User: The target is flagellin N-methylase from Planctomycetota, possibly a single domain of it. Where does my minibinder sit?

Target: MSFMSLGLFGSFGFSRMCSQSDHPLAPWYVAGLAFECSQCGRCCAGPEEGYVWLTEAEIIAIASHLGMDPVEVRKRYVRKAEGRYSLREVPRSHDCVFLTADQGNGRGCRIYPVRPAQCRTWPFWDANLQDPTSWTLANLRCKGINRGRRFSFEEIELRRRATHAR

Starting binder: QSLKERIKEILIKELVRIYKKLEAQVKKLQKKVHKSGDYEKELEMQKIAKAKVRKMVIIEEIVMKIMAL

In silico complex, binder last:
């Protein structure tokens, strides 16, 4: 019986990733990580319900980008949940309200240049950066991981810390 | 010998079944939080996913040992 035909040795590759050094003085990603957003829309789409938390400054930036009054942006695109503001979702699909319906080239974001920090800092979140296994797990959701240009340690840390400002 | 090969086949088959189930669970966990705004929930789901991956690694090691018998 071949392991290759059952997928054991080709699946995820986690066995080799678990042998990473645990030296306490340097994060495992100190040499940087590659990433490129292809604007595929997968992180913006349902079927799972989700929240994209917003600050006041982010609502204002969205409004400026769209050429709209911030009050109107709140009415049309923002919902209040758990005492915080979040982007609205399309009711049945749970797609982000700003997810486009493009064909042939994926589904983009209507506000890409002014995306909230939560969206803009992906994949450089604490959860994904814990260790190489966490990074590999994130790659299952996002095919841009390990592609494109290399982000330096400093660029990664800037984005990681930005998720804490919320 | 023939019995030994039969026992190995049964064990590997069951271990592969468990491995595939764990793999599916890991993939589902990753899809569930792909646009979560809850960083604490993301960390907890990753902890759960990693525990399942550790079990998968152990299964790979056991299968390798059984194949070598």
């Amino acid at each position: 019986m071949s392991f290759m035909s059952l997928g054991l040795f080709g699946s995820f590759g986690f066995s080799r990733m678990c042998s990473q050094s645990d030296h306490p003085l340097a994060p495992w990603y100190v040499a940087g990580l590659a990433f490129e957003c292809s604007q595929c829309g997968r992180c913006c789409a349902g079927p799972e319900e989700g929240y994209v938390w917003l600050t006041e400054a982010e609502i204002i930036a969205i409004a400026s980008h769209l050429g709209m009054d911030p009050v109107e942006v709140r009415k049309r695109y923002v919902r209040k949940a758990e005492g915080r503001y979040s982007l609205r979702e399309v009711p049945r699909s749970h797609d982000c309200v700003f997810l486009t319906a493009d064909q042939g080239n994926g589904r983009g974001c209507r506000i890409y240049p002014v995306r909230p920090a939560q969206c803009r800092t992906w994949p450089f979140w604490d959860a994904n950066l814990q260790d190489p296994t966490s990074w590999t797990l994130a790659n299952l959701r996002c095919k841009g991981i390990n592609r494109g240009r290399r982000f330096s340690f400093e660029e990664i840390e800037l984005r990681r810390r930005a998720t804490h400002a919320r | 010998q023939s019995l030994k090969e039969r026992i190995k086949e049964i064990l590997i088959k069951e271990l592969v079944r468990i491995y595939k189930k764990l793999e599916a669970q890991v993939k589902k966990l990753q899809k569930k939080v792909h646009k979560s705004g809850d960083y604490e929930k993301e960390l907890e789901m990753q902890k759960i996913a990693k525990a399942k991956v550790r079990k998968m690694v152990i299964i790979e090691e056991i299968v390798m040992k059984i194949m070598a018998l």

Advisor: Its two helices lie across the target's hydrophobic N-terminal stretch, an acidic patch around Glu48 and Glu89, and a largely helical surface from Trp125 to Leu140. All structures and effects here are computed by comparing predicted interfaces, and none is measured. Each mutant is made from the working design, the best so far.

User: Binder loop residue Asp38 has no consistent target contact. Is Asp38→Ile enhancing, neutral or detrimental?

Advisor: Detrimental, as predicted. The mutant has no reliable placement on the target, so contacts cannot explain why. Isoleucine may suit the turn poorly.

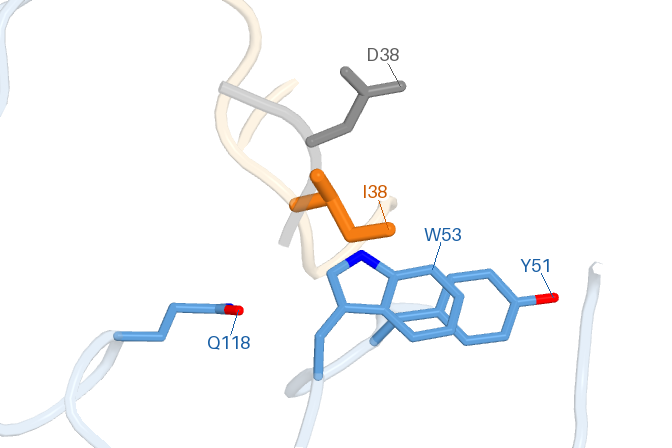
Asp38→Ile is overlaid on the earlier pose near target Tyr51 and Trp53, with the old side chain gray, the new orange and target residues blue. Only one of the repeated predictions is pictured each time, with dashes for its possible hydrogen bonds; only those that persist from model to model count as bonds in the text.

User: In helix 1, His34 rests against target Cys43. Does His34→Gln make the binder stick better?

Advisor: No, predicted binding is worse, and the docking becomes uncertain. The flat ring may supply packing that flexible glutamine cannot.

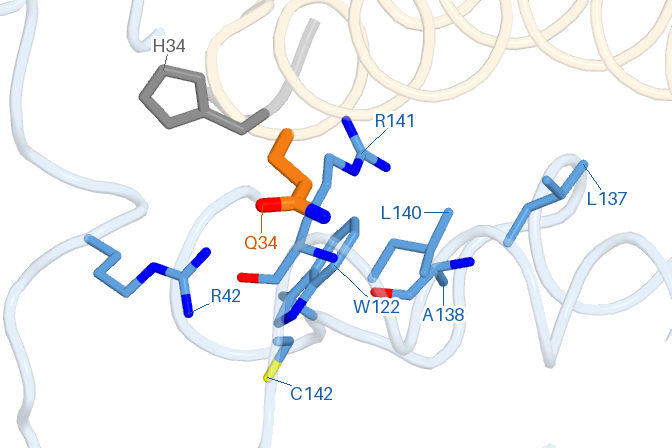
His34→Gln is overlaid on the earlier pose near target Trp122 and Arg141.

User: Gln30, a turn earlier, touches target Leu137. Does Gln30→Asn undermine the working design?

Advisor: Yes, it is predicted to, leaving no clear binding mode. The shortened amide perhaps fails to reach the target.

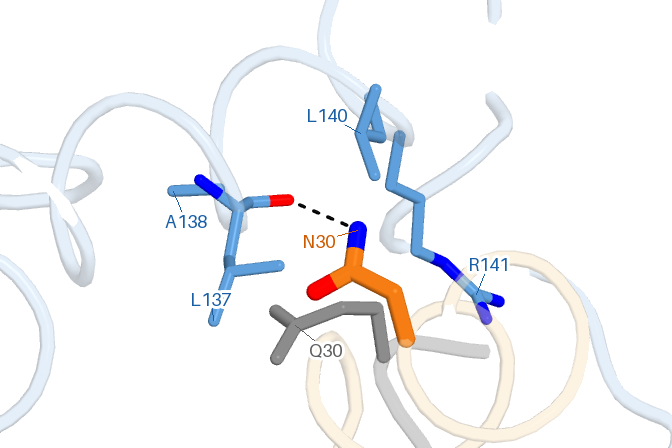
Gln30→Asn is shown with target Leu137 and Leu140.

User: Tyr39 starts helix 2 and contacts target Thr163. How would you classify Tyr39→Asn?

Advisor: Enhancing in the prediction, so it enters the working design. Asn39 hydrogen-bonds to target Asp126. That bond may outweigh two losses elsewhere: binder Glu23 leaves target Phe12, and binder Glu60 loses its hydrogen bond to target Ser15.

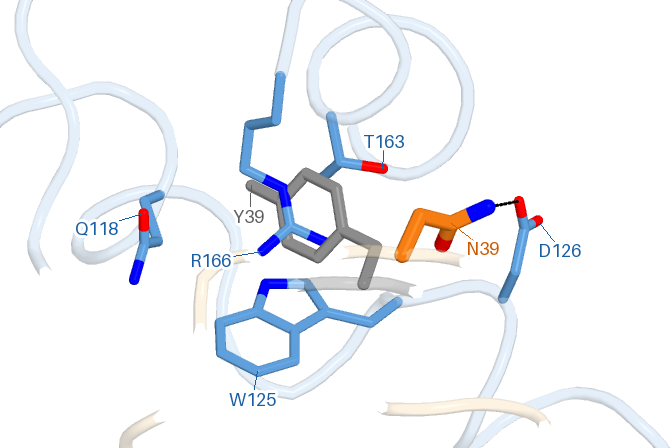
Tyr39→Asn is shown with target Asp126 and Thr163.

User: In helix 1, Lys31 lies against target Glu48 and Arg141, while Lys32 grazes Glu48. Do Lys31→Tyr and Lys32→Gln improve binding?

Advisor: Yes, modelled binding improves, and both are kept. Tyr31 lies against target Arg141, and Gln32 still skims target Glu48. Removing a positive charge beside the arginine plausibly helps, though neither replacement is tested alone.

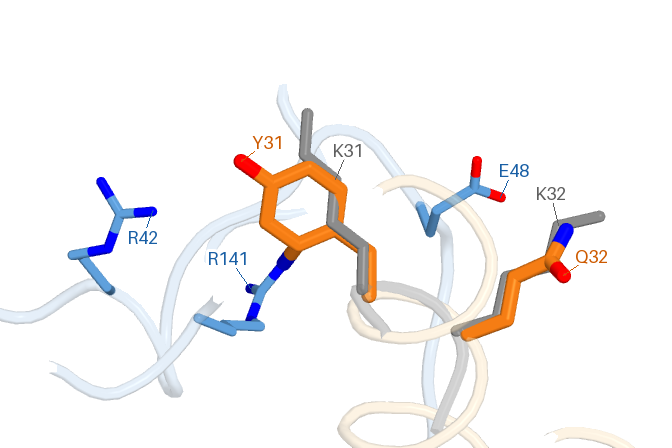
Lys31→Tyr and Lys32→Gln are shown with target Glu48 and Arg141.

User: Gln30 now touches target Leu137 and Leu140. Does Gln30→Arg undermine the design?

Advisor: Yes, severely in the prediction, with no dependable placement. Arginine may be too long, and its charge is a poor match for leucines.

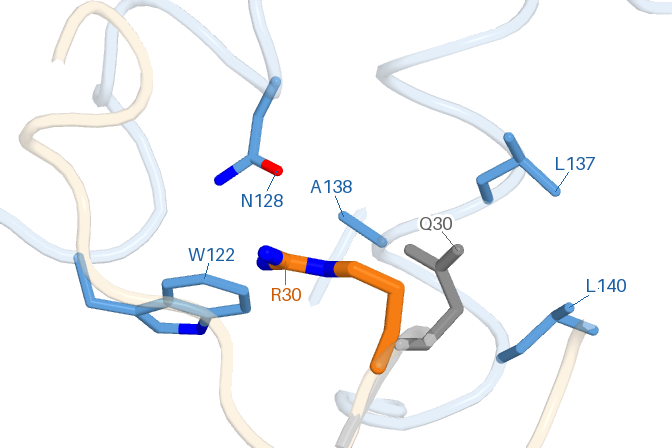
Gln30→Arg is overlaid on the earlier pose near target Leu137 and Leu140.

User: Against those same leucines, is Gln30→Glu enhancing, neutral or detrimental?

Advisor: Strongly detrimental to computed affinity. Glu30 keeps only target Leu137, and new hydrogen bonds from binder Gln46 to target Asn128 and Ser134 do not compensate. The three replacements together suggest that this position needs both glutamine's length and its neutrality.

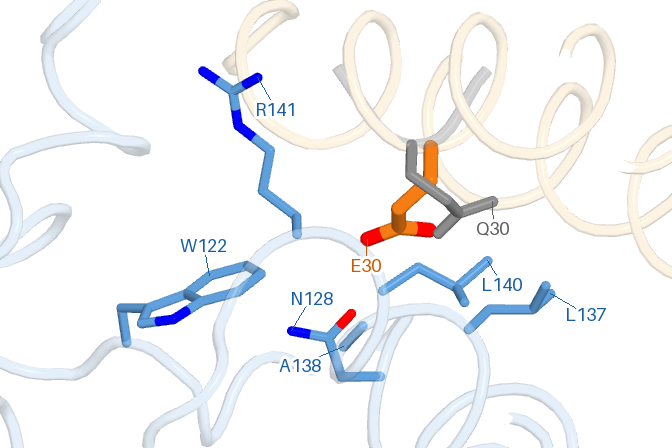
Gln30→Glu is shown with target Asn128, Leu137 and Leu140.

User: Lys35 in helix 1 forms a salt bridge with target Glu89 and hydrogen-bonds to the target backbone at Glu48, Tyr51 and His94. Lys50 in helix 2 pairs with target Asp131 and contacts Thr133 and Ser134. Do Lys35→Glu and Lys50→Asp tighten binding?

Advisor: No, predicted binding is far worse, and no convincing complex emerges. Both replacements would face acidic target residues, so repulsion is likely, but their effects cannot be separated.

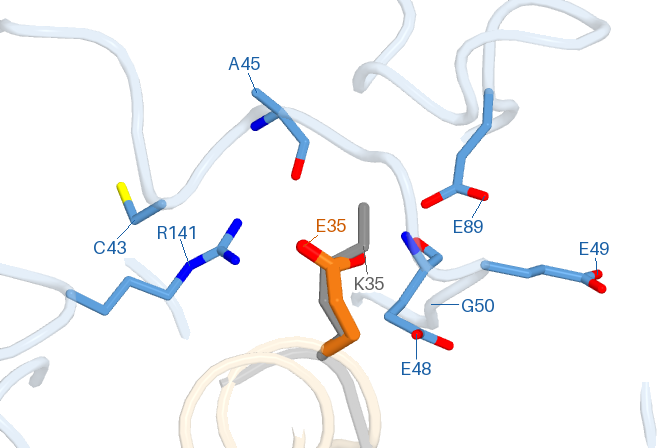
Lys35→Glu is overlaid on the earlier pose near target Glu48, Glu49 and Glu89.

User: Val33 in helix 1 brushes target Trp125 and Asn128. Does Val33→Ile undermine the working design?

Advisor: No, it is predicted to build on it, and is carried forward. Ile33 lightly touches target Trp125 and Ala127, while binder Gln46 gains a hydrogen bond to that alanine's backbone. The extra bulk may help indirectly by adjusting how the helices sit.

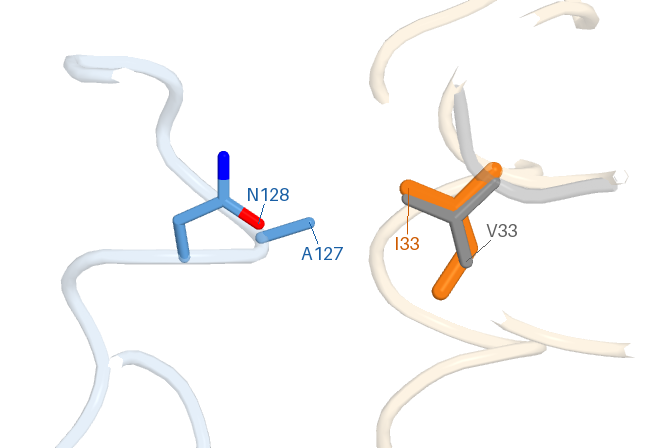
Val33→Ile is shown with target Ala127 and Asn128.

User: Ser36 in the binder's loop grazes target Tyr51. How would you classify Ser36→Tyr?

Advisor: Detrimental, as modelled. Tyr36 only skims target Glu49, Tyr51 and Gln118. Binder Glu42 loses a salt bridge to target Arg166, and binder Gln46 leaves target Leu137. The ring seems to disturb the fit without finding firm packing.

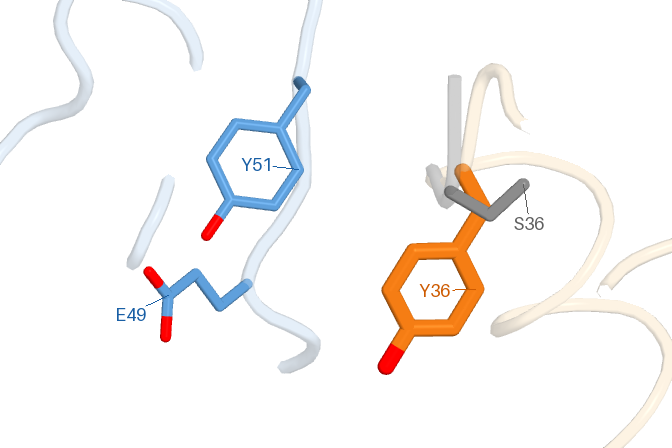
Ser36→Tyr is shown with target Glu49 and Tyr51.

User: Lys35 holds the acidic patch, and Val53 in helix 2 meets target Phe14 and Leu137. Do Lys35→Glu and Val53→Thr make the binder stick better?

Advisor: No, expected binding is far worse, with no trustworthy docking. Two poor mutants now share Lys35→Glu, which casts suspicion on the charge reversal, though polar threonine could also spoil hydrophobic packing.

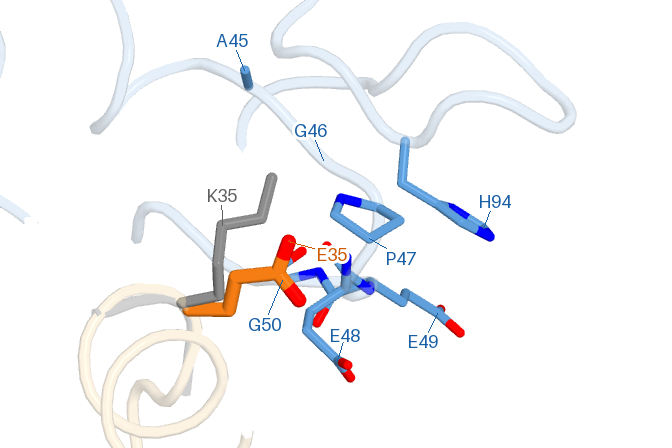
Lys35→Glu is overlaid on the earlier pose near target Glu48, Gly50 and His94.

User: Leu43 in helix 2 contacts target Asp126 and Gln130, and Val53 retains its hydrophobic partners. Do Leu43→Glu and Val53→Ile undermine the design?

Advisor: Yes, the prediction is far worse, and the placement is unresolved. Glutamate may repel target Asp126, or isoleucine may crowd its neighbours.

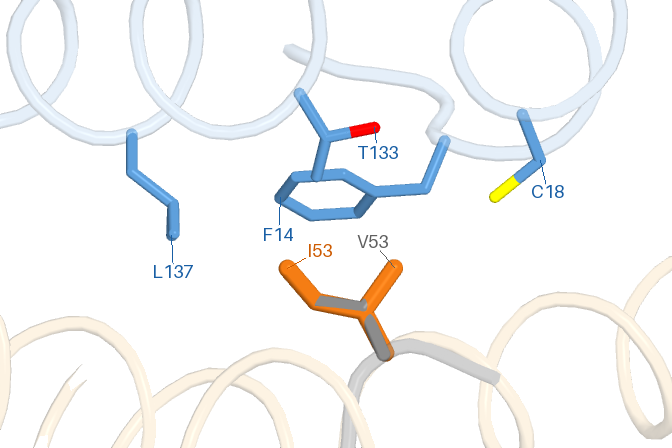
Val53→Ile is shown with target Phe14 and Leu137.

User: Ala49 in helix 2 just reaches target Leu137. Is Ala49→Arg enhancing, neutral or detrimental?

Advisor: Strongly detrimental in the prediction, with no well-defined complex. There is probably little room here for a long, charged side chain.

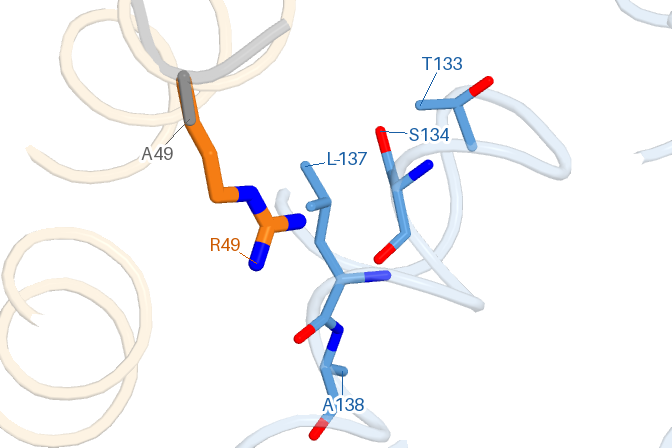
Ala49→Arg is overlaid on the earlier pose near target Ser134 and Leu137.

User: Further along helix 2, Val57 touches target Ser15, and Glu60 again hydrogen-bonds to it. Do Val57→Tyr and Glu60→Ala improve binding?

Advisor: No, computed binding stays roughly where it is, so neither is kept. Tyr57 hydrogen-bonds to the backbone of target Phe12, Ala60 grazes target Phe3 and Leu8, and binder Ile12 picks up target Leu6. Gains and losses may cancel.

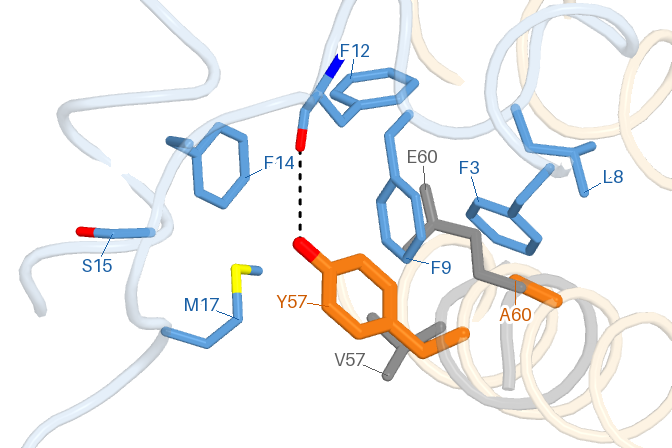
Val57→Tyr and Glu60→Ala are shown with target Phe3, Phe12 and Ser15.

User: Lys27 in helix 1 brushes target Leu140. Glu42 in helix 2 rests on target Trp125 and pairs with target Arg166. Do Lys27→His and Glu42→Gln undermine the design?

Advisor: No, they are predicted to build on it, and both are kept. His27 settles against target Leu140, and Gln42 retains target Trp125. The salt bridge disappears, as does binder Gly37's backbone hydrogen bond to target Trp53. Closer packing may outweigh these losses, but the credit belongs to the pair.

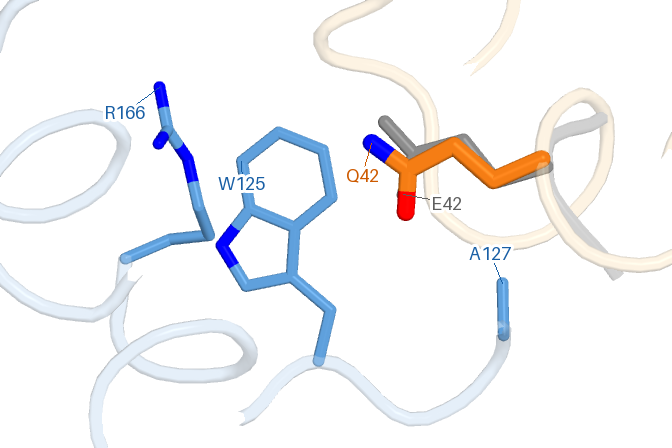
Glu42→Gln is shown with target Trp125 and Arg166.

User: Glu60 now only skims target Phe3 and Phe9. How would you classify Glu60→Phe?

Advisor: Neutral for predicted affinity, so it is not adopted. Phe60 nestles against target Leu8 and Phe14, and the binder gains packing with target Leu6 and Phe12, while its Val63 leaves target Phe3. More hydrophobic contact here apparently adds little.

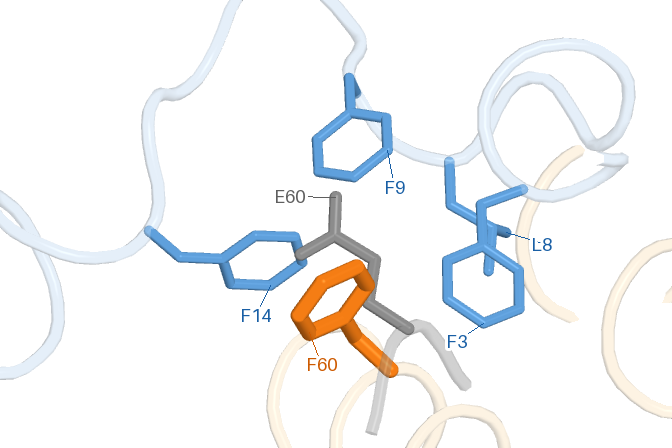
Glu60→Phe is shown with target Phe3, Leu8 and Phe14.

User: Lys50 still pairs with target Asp131, touches target Thr133 and hydrogen-bonds to target Ser134. Does Lys50→Leu undermine the design?

Advisor: No, it keeps pace in the prediction, though the working design retains lysine. Leu50 keeps only target Thr133. Binder Val26 gains target Leu137, and binder Leu43 loses target Gln130. The lysine's polar contacts therefore look dispensable.

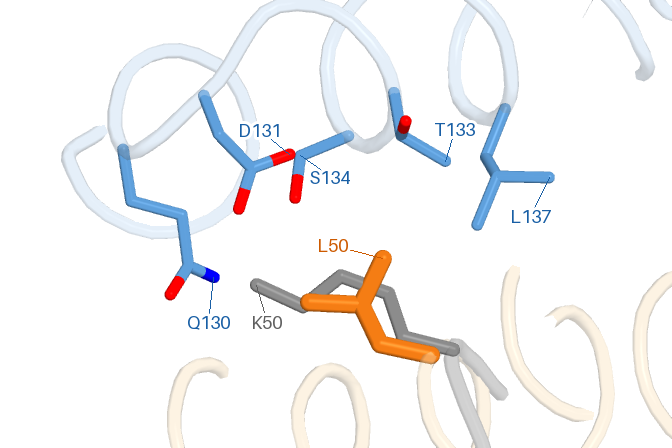
Lys50→Leu is shown with target Asp131, Thr133 and Ser134.

User: Which design is best overall?

Advisor: The one carrying Lys27→His, Lys31→Tyr, Lys32→Gln, Val33→Ile, Tyr39→Asn and Glu42→Gln. It is predicted to bind far better than the start, with a confidently modelled interface.

Its sequence: QSLKERIKEILIKELVRIYKKLEAQVHKLQYQIHKSGDNEKQLEMQKIAKAKVRKMVIIEEIVMKIMAL

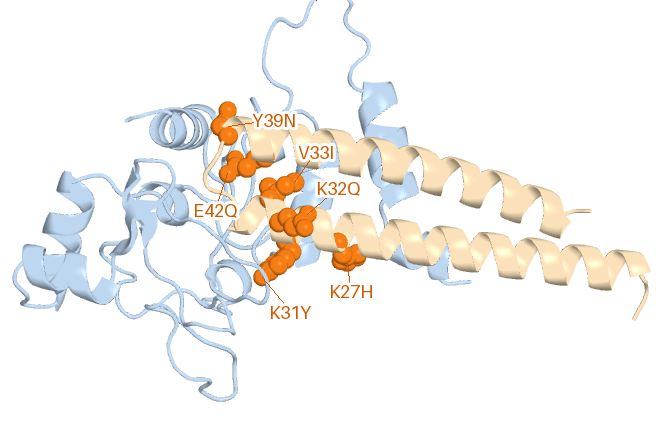
The whole final complex shows the target in pale blue and the binder in pale orange, with changed side chains as orange spheres.

User: What does this target want from a binder?

Advisor: The predictions favor a positive Lys35 that reaches target Glu89 and the nearby backbone, along with a neutral, full-length Gln30 against target Leu137. They favor rings along binder helix 1: His34 against target Cys43 and Trp122, Tyr31 between target Arg141 and the Gly46 to Glu48 loop, and His27 on target Leu140. The evidence for those last two comes only from paired replacements.

Around target Trp125 to Ala127, they favor a hydrogen-bonding Asn39 and a hydrophobic Ile33, with binder Gln42, Leu43 and Gln46 completing the contact. Binder position 50 accepts lysine or leucine, and positions 57 and 60 tolerate the replacements tried without benefit.

The predictions argue against shortening or charging Gln30, and against tyrosine at 36, isoleucine at 38 or arginine at 49. Judging from paired replacements, they also disfavor acidic side chains facing the target's own acidic residues.